A phenylalanine on a short strand marks this site on a HEPN domain-containing protein from Pseudomonadota, with a tryptophan on one side and a largely nonpolar helix surface on the other. The binder is an 81-residue miniprotein. All structures and binding effects described here are computed, and none is measured.

Target sequence: MDDSTAIEAMFAHRVGDPREWYKRARALISAARASEERAAEQLDPFEAMEMHRVTSMLYGLALEGLFKALIVLQRHGDPTDSEWCPEARFPKELGTHDLLKLGGMVDAKLPAEFGWELTYFTDAVVWMGRYPCSKSGEEGSIFVDSRAFAKAEAIYKQYSRRFSLSG

Starting binder sequence: HIEFIDLVVVMPVNDSDEDVKRKKKEADKMKKELLALPKDEKKAKVKELREEMKKEHKKAKEEGKNYVLFKLHLPLDDSNN

Modelled complex:
């Protein structure tokens, strides 16, 4: 087996396995919960703001990983199935941080019922949790919505059941 | 030489997208009102509001309410009169 073929096989095993994506999501949701807890300890609104921006990004990344796990499962099946058919190349539709798009690929109810929250978390992943401003800089202010964290938890718990029950 | 001063506005919010949108409009209105002040009055008002926002933040947390945080970045400009 030449090195190119071995690399392609290792890549396909990783990105085509829904459980590998779920492992990332599980670690990220754990980090989001820890970050939320630390942010709740802040008395100064400036410090709370900065921590909640990070918390928002971590919840967004956890949802992104979970949605990608479900998309990979729909597309390629479970690795324990004889019909499991991973691809050697990174699927282009997974190369986005757009949680409305990814959520819609998982379940049409997600953008319909959680459109505001998925838009909020998309912004958090793309810039608000990472950078001083958006690329355009056209936002009127930087804001954090603390009610969105409970919504992210609800989405995560509902849609992660496939992985937590099956291990 | 543009100096800036920051304020984090804390507002309790109910569990609706519409209330978040209303609070966003309130924060924008507050930013507008602050920008209309002369430099020294703007600075003094922001420092006063910072103390109020600390109290609002503590109150919202103690009451278990959801809240929104808005970071306002306000220019302090001698020619802004």
């Amino acid at each position: 087996m030449d090195d190119s073929t071995a690399i392609e096989a290792m890549f396909a095993h990783r990105v085509g396995d829904p459980r590998e994506w779920y492992k990332r999501a599980r670690a990220l949701i754990s980090a989001a919960r820890a970050s939320e807890e630390r942010a709740a300890e802040q008395l100064d609104p400036f410090e709370a703001m900065e921590m909640h921006r990070v918390t928002s990004m971590l919840y967004g990344l956890a949802l992104e990983g979970l949605f990608k796990a479900l998309i990979v499962l729909q597309r390629h099946g479970d690795p324990t199935d004889s019909e499991w058919c991973p691809e050697a190349r990174f699927p282009k539709e997974l190369g986005t941080h757009d949680l409305l798009k990814l959520g819609g690929m998982v379940d049409a109810k997600l953008p319909a019922e959680f459109g505001w929250e998925l838009t909020y978390f998309t912004d958090a992943v793309v810039w608000m949790g990472r950078y001083p401003c958006s690329k355009s800089g056209e936002e009127g202010s930087i804001f954090v919505d603390s009610r969105a964290f409970a919504k992210a938890e609800a989405i995560y718990k509902q849609y992660s059941r496939r992985f937590s029950l099956s291990g | 030489h543009i100096e800036f001063i920051d304020l984090v506005v804390v507002m309790p919010v109910n569990d609706s997208d519409e209330d978040v949108k209303r609070k966003k409009k309130e924060a924008d209105k507050m930013k507008k009102e602050l920008l209309a002040l002369p430099k020294d009055e703007k600075k003094a008002k922001v420092k006063e509001l910072r103390e109020e926002m600390k109290k609002e933040h503590k109150k919202a947390k103690e009451e278990g309410k959801n809240y929104v945080l808005f970071k306002l970045h306000l220019p302090l400009d001698d020619s802004n009169n």

The binder's second strand pairs with the target backbone at Ile142, Val144 and Ser146. Its first helix faces the target's Trp116, Phe143 and Arg147, while its first strand and second helix meet the region around Pro45. Each variant is built on and compared with the template, the best design up to that point, which is initially the starting binder.

## Variant 1: K54W

Lys54, in the binder's second helix, rests against the target's Pro45. The predicted effect of K54W on binding is neutral, and the template is unchanged. Tryptophan keeps that contact and reaches the target's Leu43 and Asp44, but the wider coverage appears to add little.

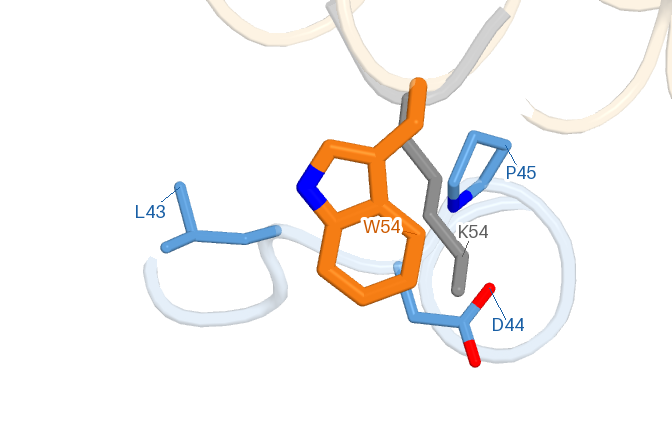
K54W beside the target's Leu43, Asp44 and Pro45, with the old side chain in gray, the new one in orange and target residues in blue. These views use one predicted model apiece and draw its polar contacts as dashes; the text follows the consensus of the predictions, so the two can differ.

## Variant 2: L72I

Leu72, in the binder's second strand, only grazes the target's Ser141. In the L72I variant, predicted recognition of the target is about equal to that of the template, so leucine stays. Isoleucine makes no lasting contact with the target, and the lost touch was probably too light to matter.

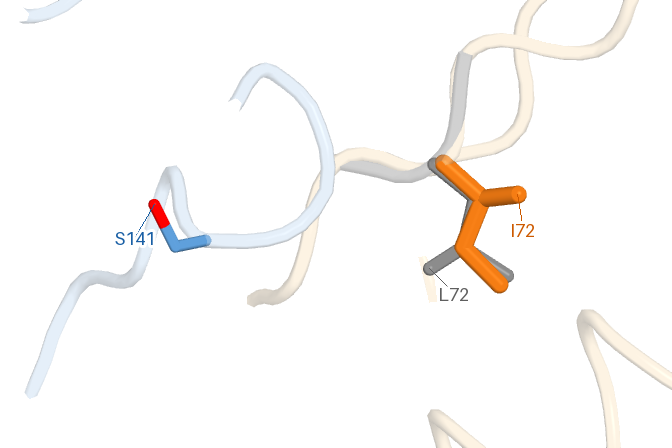
L72I near the target's Ser141.

## Variant 3: F70M

Phe70, in the same binder strand, lies against the target's Phe143. The F70M variant shows essentially unchanged predicted binding and is not adopted. Methionine touches both Phe143 and Ser141 of the target, suggesting that a flexible nonpolar chain can stand in for the ring.

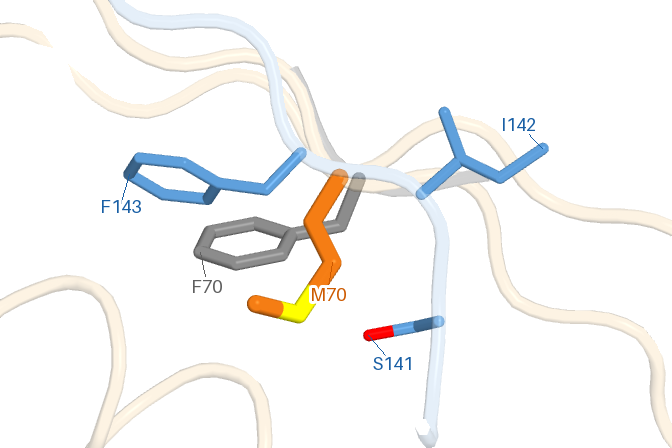
F70M with the target's Ser141, Ile142 and Phe143.

## Variant 4: K71R

The binder's Lys71 lies along the target's Met49, forms a salt bridge with Glu50, sits near the like-charged Arg53 and pairs with the backbone of Ile142. The computed consequence of K71R for complex formation is a loss, and the edit is dropped.

Arginine keeps the backbone pairing and the Met49 contact and leans on Ile142, but it loses the salt bridge while remaining near Arg53. Uncompensated repulsion may explain the result. Elsewhere, binder contacts with the target's Phe46 and Gly140 lapse, as does a hydrogen bond to His52.

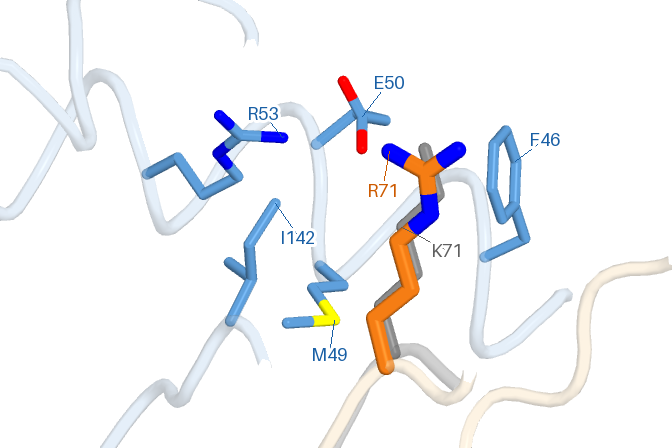
K71R among the target's Phe46, Met49, Glu50, Arg53 and Ile142.

## Variant 5: K71L

K71L replaces the same binder lysine, with its Met49 contact and its charged target neighbors Glu50 and Arg53. With this edit in place, the binder is predicted to roughly match the template, which keeps lysine. Leucine retains the backbone pairing and nestles against the target's Ile142. The salt bridge thus seems dispensable if the positive charge near Arg53 leaves with it.

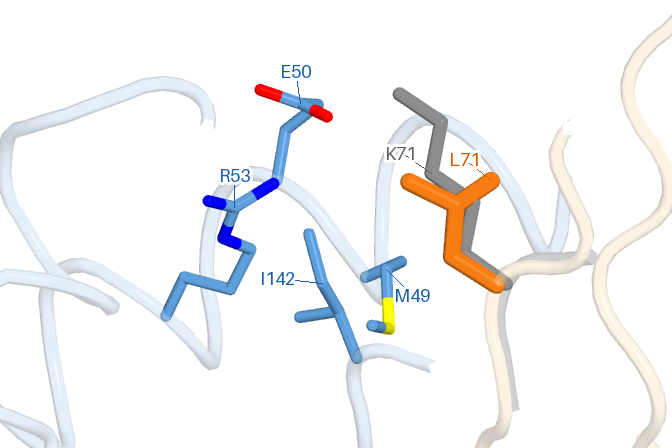
K71L with the target's Met49, Glu50, Arg53 and Ile142.

## Variant 6: K21I

Lys21, in the binder's first helix, contacts the target's Trp116. Against the target, the K21I variant is predicted to perform on par with the template and is not retained. Isoleucine touches the same ring, so the hydrocarbon part of lysine probably serves equally well.

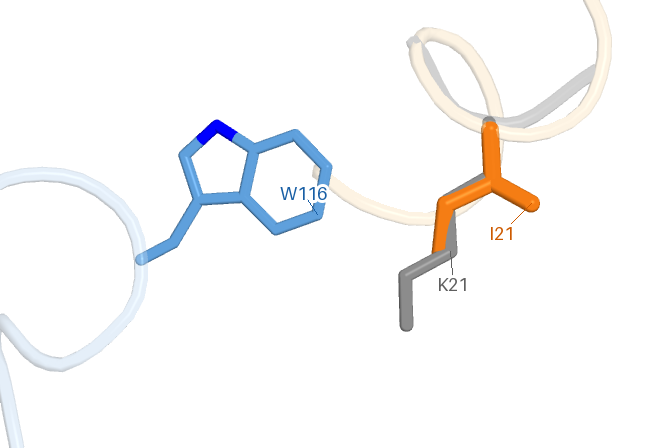
K21I next to the target's Trp116.

## Variant 7: V68R+L69F

In the binder's second strand, Val68 touches the target's Asp145, while Leu69 contacts Met49 and Val144 and pairs with the Val144 backbone. The predicted effect of V68R+L69F is strongly unfavorable for binding, and both edits are discarded.

Arginine reaches the target's Phe143 and forms a salt bridge with Asp145, but comes close to the positive Arg147. Phenylalanine adds contacts with the target's Pro45, Ala48 and His52. Meanwhile, the binder's Asp15 loses its salt bridge to Lys151 and its Asp17 leaves Trp116. Added bulk or repulsion may displace the binder, though neither edit can be singled out.

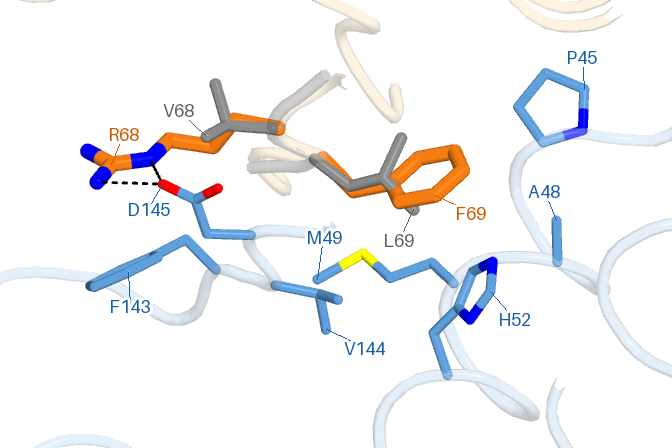
V68R+L69F with the target's Pro45, Ala48, Met49, His52, Phe143, Val144 and Asp145.

## Variant 8: N66D

Asn66, in the loop before the binder's second strand, lies against the target's Arg147. In the N66D variant, modelled recognition is about the same as in the template, which stands. Aspartate keeps the contact without forming a salt bridge, which may be why the complementary charge brings no benefit.

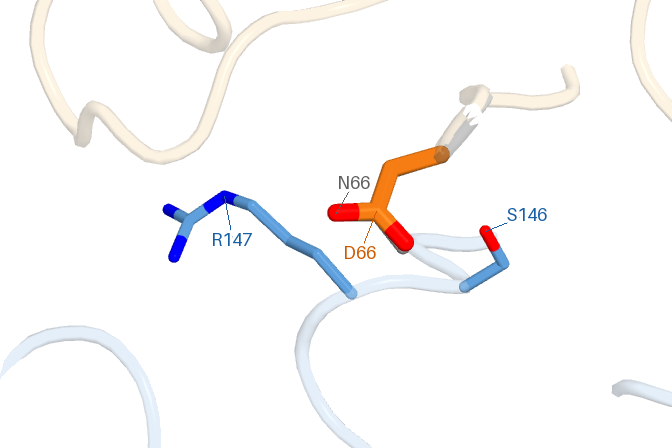
N66D beside the target's Ser146 and Arg147.

## Variant 9: L7K+V8H

In the binder's first strand, Leu7 brushes the target's Phe46, and Val8 sits against Pro45, Phe46 and Met49. The L7K+V8H variant shows much poorer predicted binding and is set aside.

Lysine stays clear of the target, and histidine retains only Phe46. The binder's Asp6 and Val10 lose their contacts with this patch, while its Met53 moves against it. A larger, more polar residue at position 8 plausibly fits the nonpolar surface badly, but L7K may also contribute.

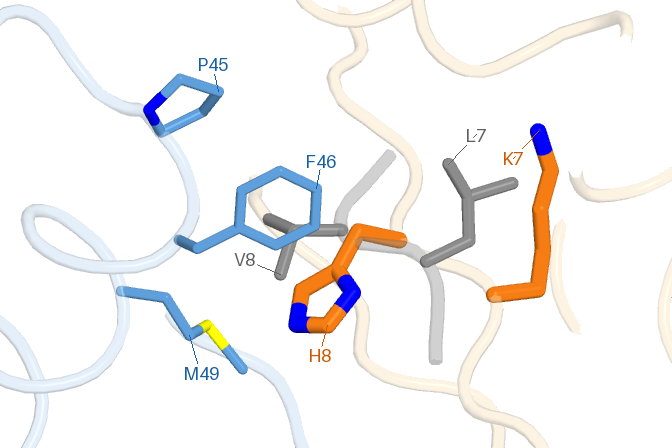
L7K+V8H near the target's Pro45, Phe46 and Met49.

## Variant 10: S16L

Ser16, in the loop before the binder's first helix, has only a glancing contact with the target's Arg147. S16L makes no clear difference to predicted complex formation and is not kept. Leucine is similarly peripheral. The binder's Asp15 trades its salt bridge with Lys151 for a backbone hydrogen bond to Arg147, and these changes may offset each other.

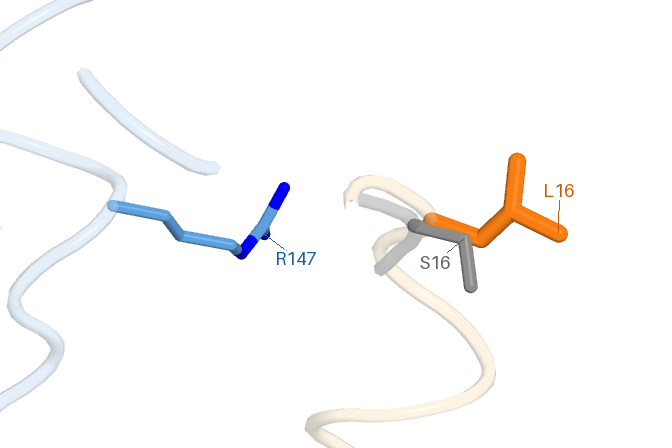
S16L near the target's Arg147.

## Variant 11: D17N

Asp17, in the binder's first helix, touches the target's Trp116 and forms a salt bridge with Arg147, but also lies near the negative Glu117. With D17N in place, the binder is predicted to outperform the template, and this variant becomes the new template.

Asparagine keeps the Trp116 contact and hydrogen-bonds to Arg147. Relief of the repulsion from Glu117 probably outweighs the lost salt bridge. The binder's Lys24 also slips off the target's Phe143.

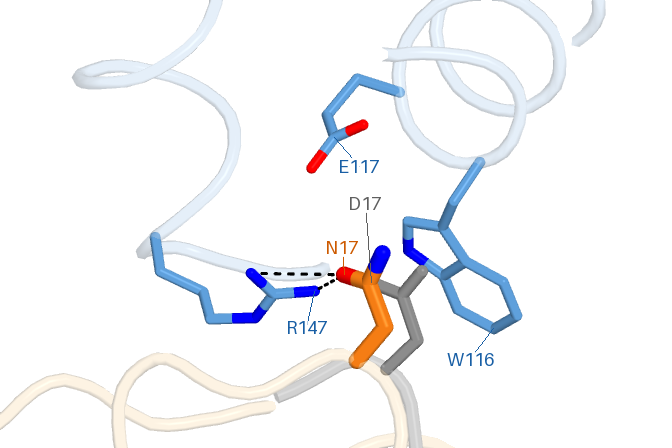
D17N with the target's Trp116, Glu117 and Arg147.

## Variant 12: L69M

In the new template, the binder's Leu69 contacts the target's Met49, His52 and Val144. The L69M variant is expected to perform about as well as the template, so leucine remains. Methionine preserves the backbone pairing and the Met49 contact, but its side chain shifts from the target's His52 and Val144 toward Pro45 and Ala48. This looks like an even exchange of packing.

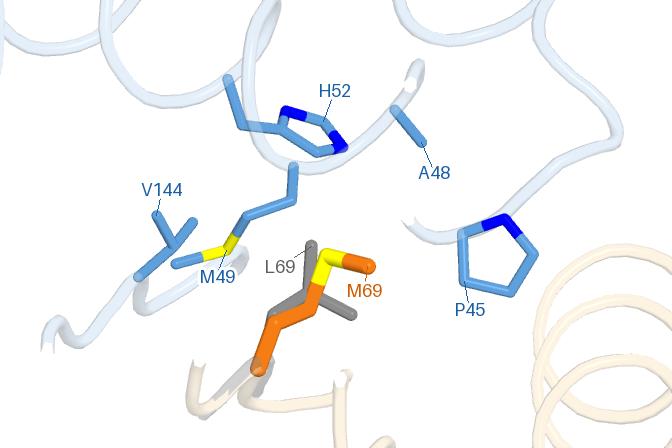
L69M among the target's Pro45, Ala48, Met49, His52 and Val144.

## Variant 13: K24I+K31R

In the binder's first helix, Lys24 now lacks a persistent target contact, and Lys31 hydrogen-bonds to the backbone of the target's Gly140. The predicted effect of K24I+K31R is favorable for binding, and both edits join D17N in the template.

Isoleucine settles against the target's Trp116 and Phe143. Arginine rests on Gly140 without the former hydrogen bond, and the binder's Leu72 gains contact with Ser141. Nonpolar packing against the aromatic rings is a plausible source of the gain, but neither edit is tested alone.

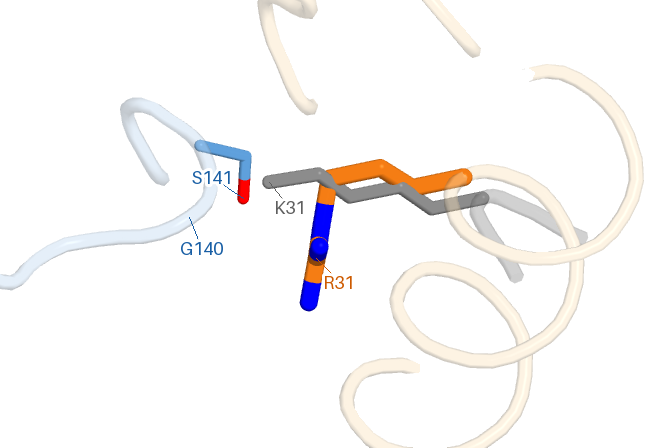
K31R beside the target's Gly140 and Ser141.

## Variant 14: K21L+V68F

The binder's Lys21 touches the target's Trp116, and its Val68 now contacts both Phe143 and Asp145. In the K21L+V68F variant, predicted recognition is far poorer than in the template, and neither edit is kept.

Leucine stays on Trp116, while phenylalanine contacts the target's Phe143 and Val144. The binder's Val20, Arg31 and Leu69 lose touch with Phe143, Gly140 and His52, respectively. The tolerance of isoleucine at position 21 and the earlier loss involving V68R point toward crowding at position 68, although no variant isolates it.

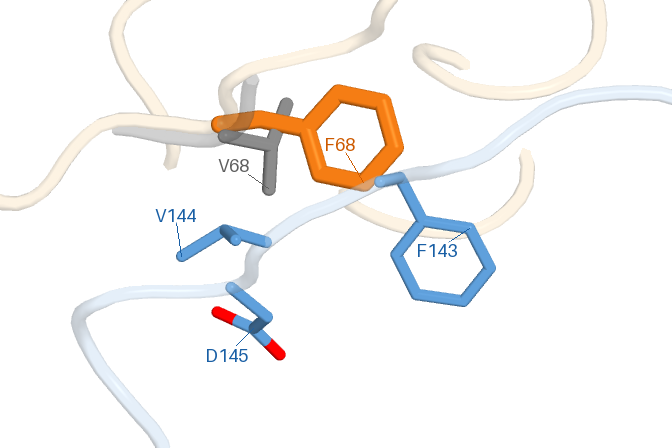
V68F with the target's Phe143, Val144 and Asp145.

## Variant 15: V8W

V8W alters only the binder valine that meets the target's Pro45, Phe46 and Met49. This variant shows much weaker predicted binding and is rejected. Tryptophan touches the same residues, yet the binder loses contacts farther away, from Val20 to Phe143, Arg31 to Gly140 and Val68 to Asp145. The large ring may push the binder out of position, a size limit that would also fit the result with histidine.

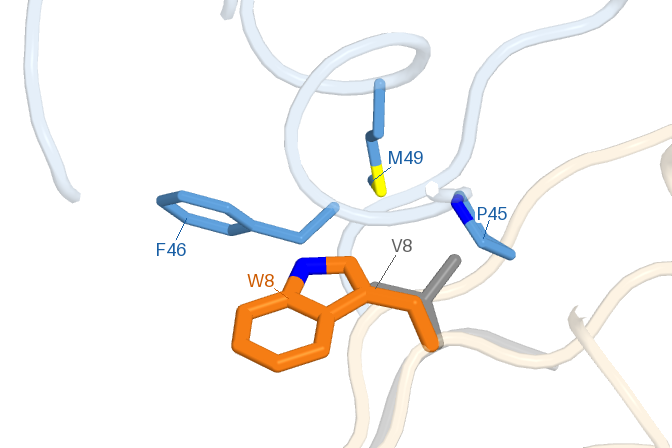
V8W against the target's Pro45, Phe46 and Met49.

## Variant 16: E51A+L69M

Glu51, in the binder's second helix, does not engage the target, whereas its Leu69 contacts Met49, His52 and Val144. The computed consequence of E51A+L69M for complex formation is negligible, and the template stands. Alanine likewise stays off the interface. Methionine touches the target's Pro45, Met49 and His52 and keeps the backbone pairing, consistent with its earlier tolerance.

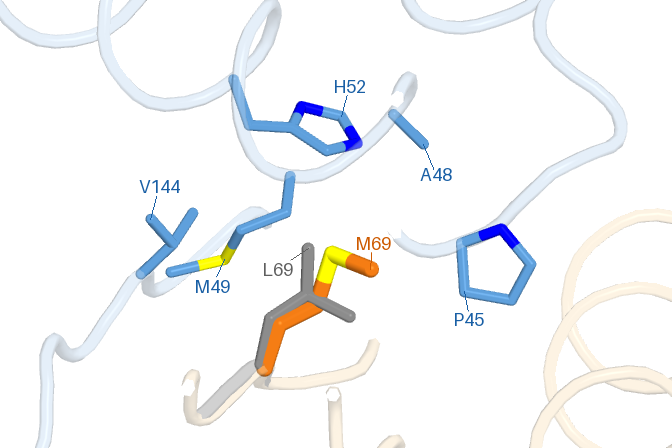
L69M with the target's Pro45, Ala48, Met49, His52 and Val144.

## Variant 17: V20Y+K61L

Val20, in the binder's first helix, contacts the target's Trp116, Phe143 and Arg147. Lys61, in its second helix, hydrogen-bonds to the target backbone at Ala40 and Gln42. With V20Y+K61L in place, the binder is predicted to fall far below the template, and the edits are discarded.

Tyrosine keeps the valine's contacts and extends to Asp145, but the binder's Ile24 leaves Trp116 and its Val68 leaves Phe143. Leucine touches Ala40 and cannot supply the lysine's hydrogen bonds. Crowding, lost hydrogen bonding or both could be responsible.

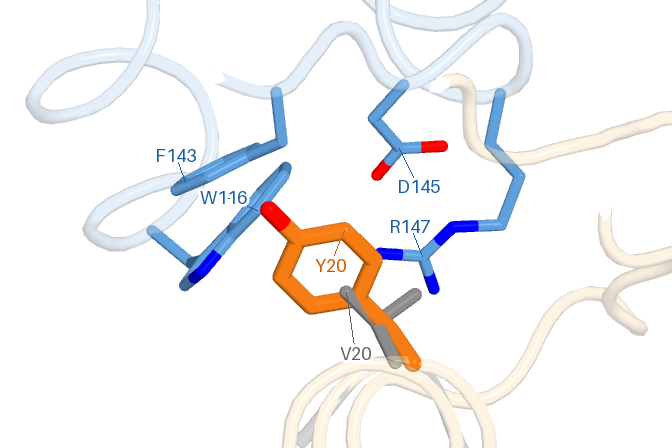
V20Y among the target's Trp116, Phe143, Asp145 and Arg147.

## Final design

The best design overall is variant 13, which carries D17N+K24I+K31R. It is predicted to bind better than the starting binder, and its interface is modelled with confidence.

Final binder sequence: HIEFIDLVVVMPVNDSNEDVKRKIKEADKMRKELLALPKDEKKAKVKELREEMKKEHKKAKEEGKNYVLFKLHLPLDDSNN

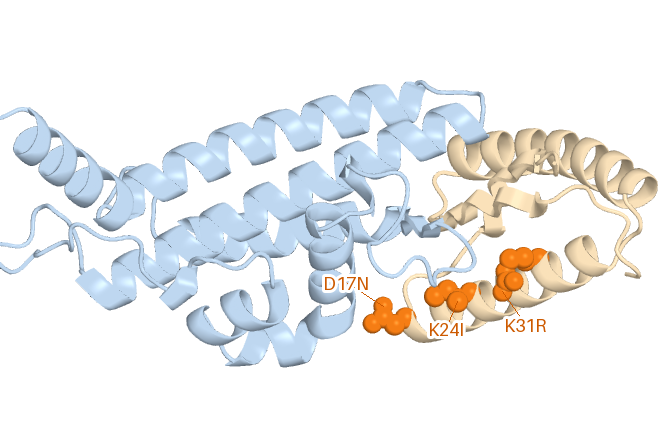
The final complex, with the target in pale blue, the binder in pale orange and the side chains changed by D17N+K24I+K31R as orange spheres.

## What the target wants

The predictions favor a binder strand that pairs with the target's Ile142, Val144 and Ser146 through positions 71, 69 and 67, with compact nonpolar side chains on either side. The binder's Val8 suits the patch formed by Pro45, Phe46 and Met49, and leucine or methionine serves at position 69. Its Val20, Ile24, Val68 and Phe70 cover the target's Phe143, with Val20 and Ile24 also reaching Trp116. Methionine is tolerated at position 70, as is isoleucine at 21.

Among polar positions, the predictions favor neutral asparagine over aspartate at binder position 17, between the target's Glu117 and Arg147. Position 71, near Glu50 and Arg53, accepts lysine or leucine but disfavors arginine. The favored design also has arginine at 31, which arrives together with Ile24, and retains the hydrogen bonds from Lys61 to the target backbone.

The main thing to avoid is bulk in place of the binder's interface valines. The evidence is direct at position 8 and comes only from paired edits at 20 and 68. Larger nonpolar side chains at the more peripheral positions 16 and 54 bring no predicted gain.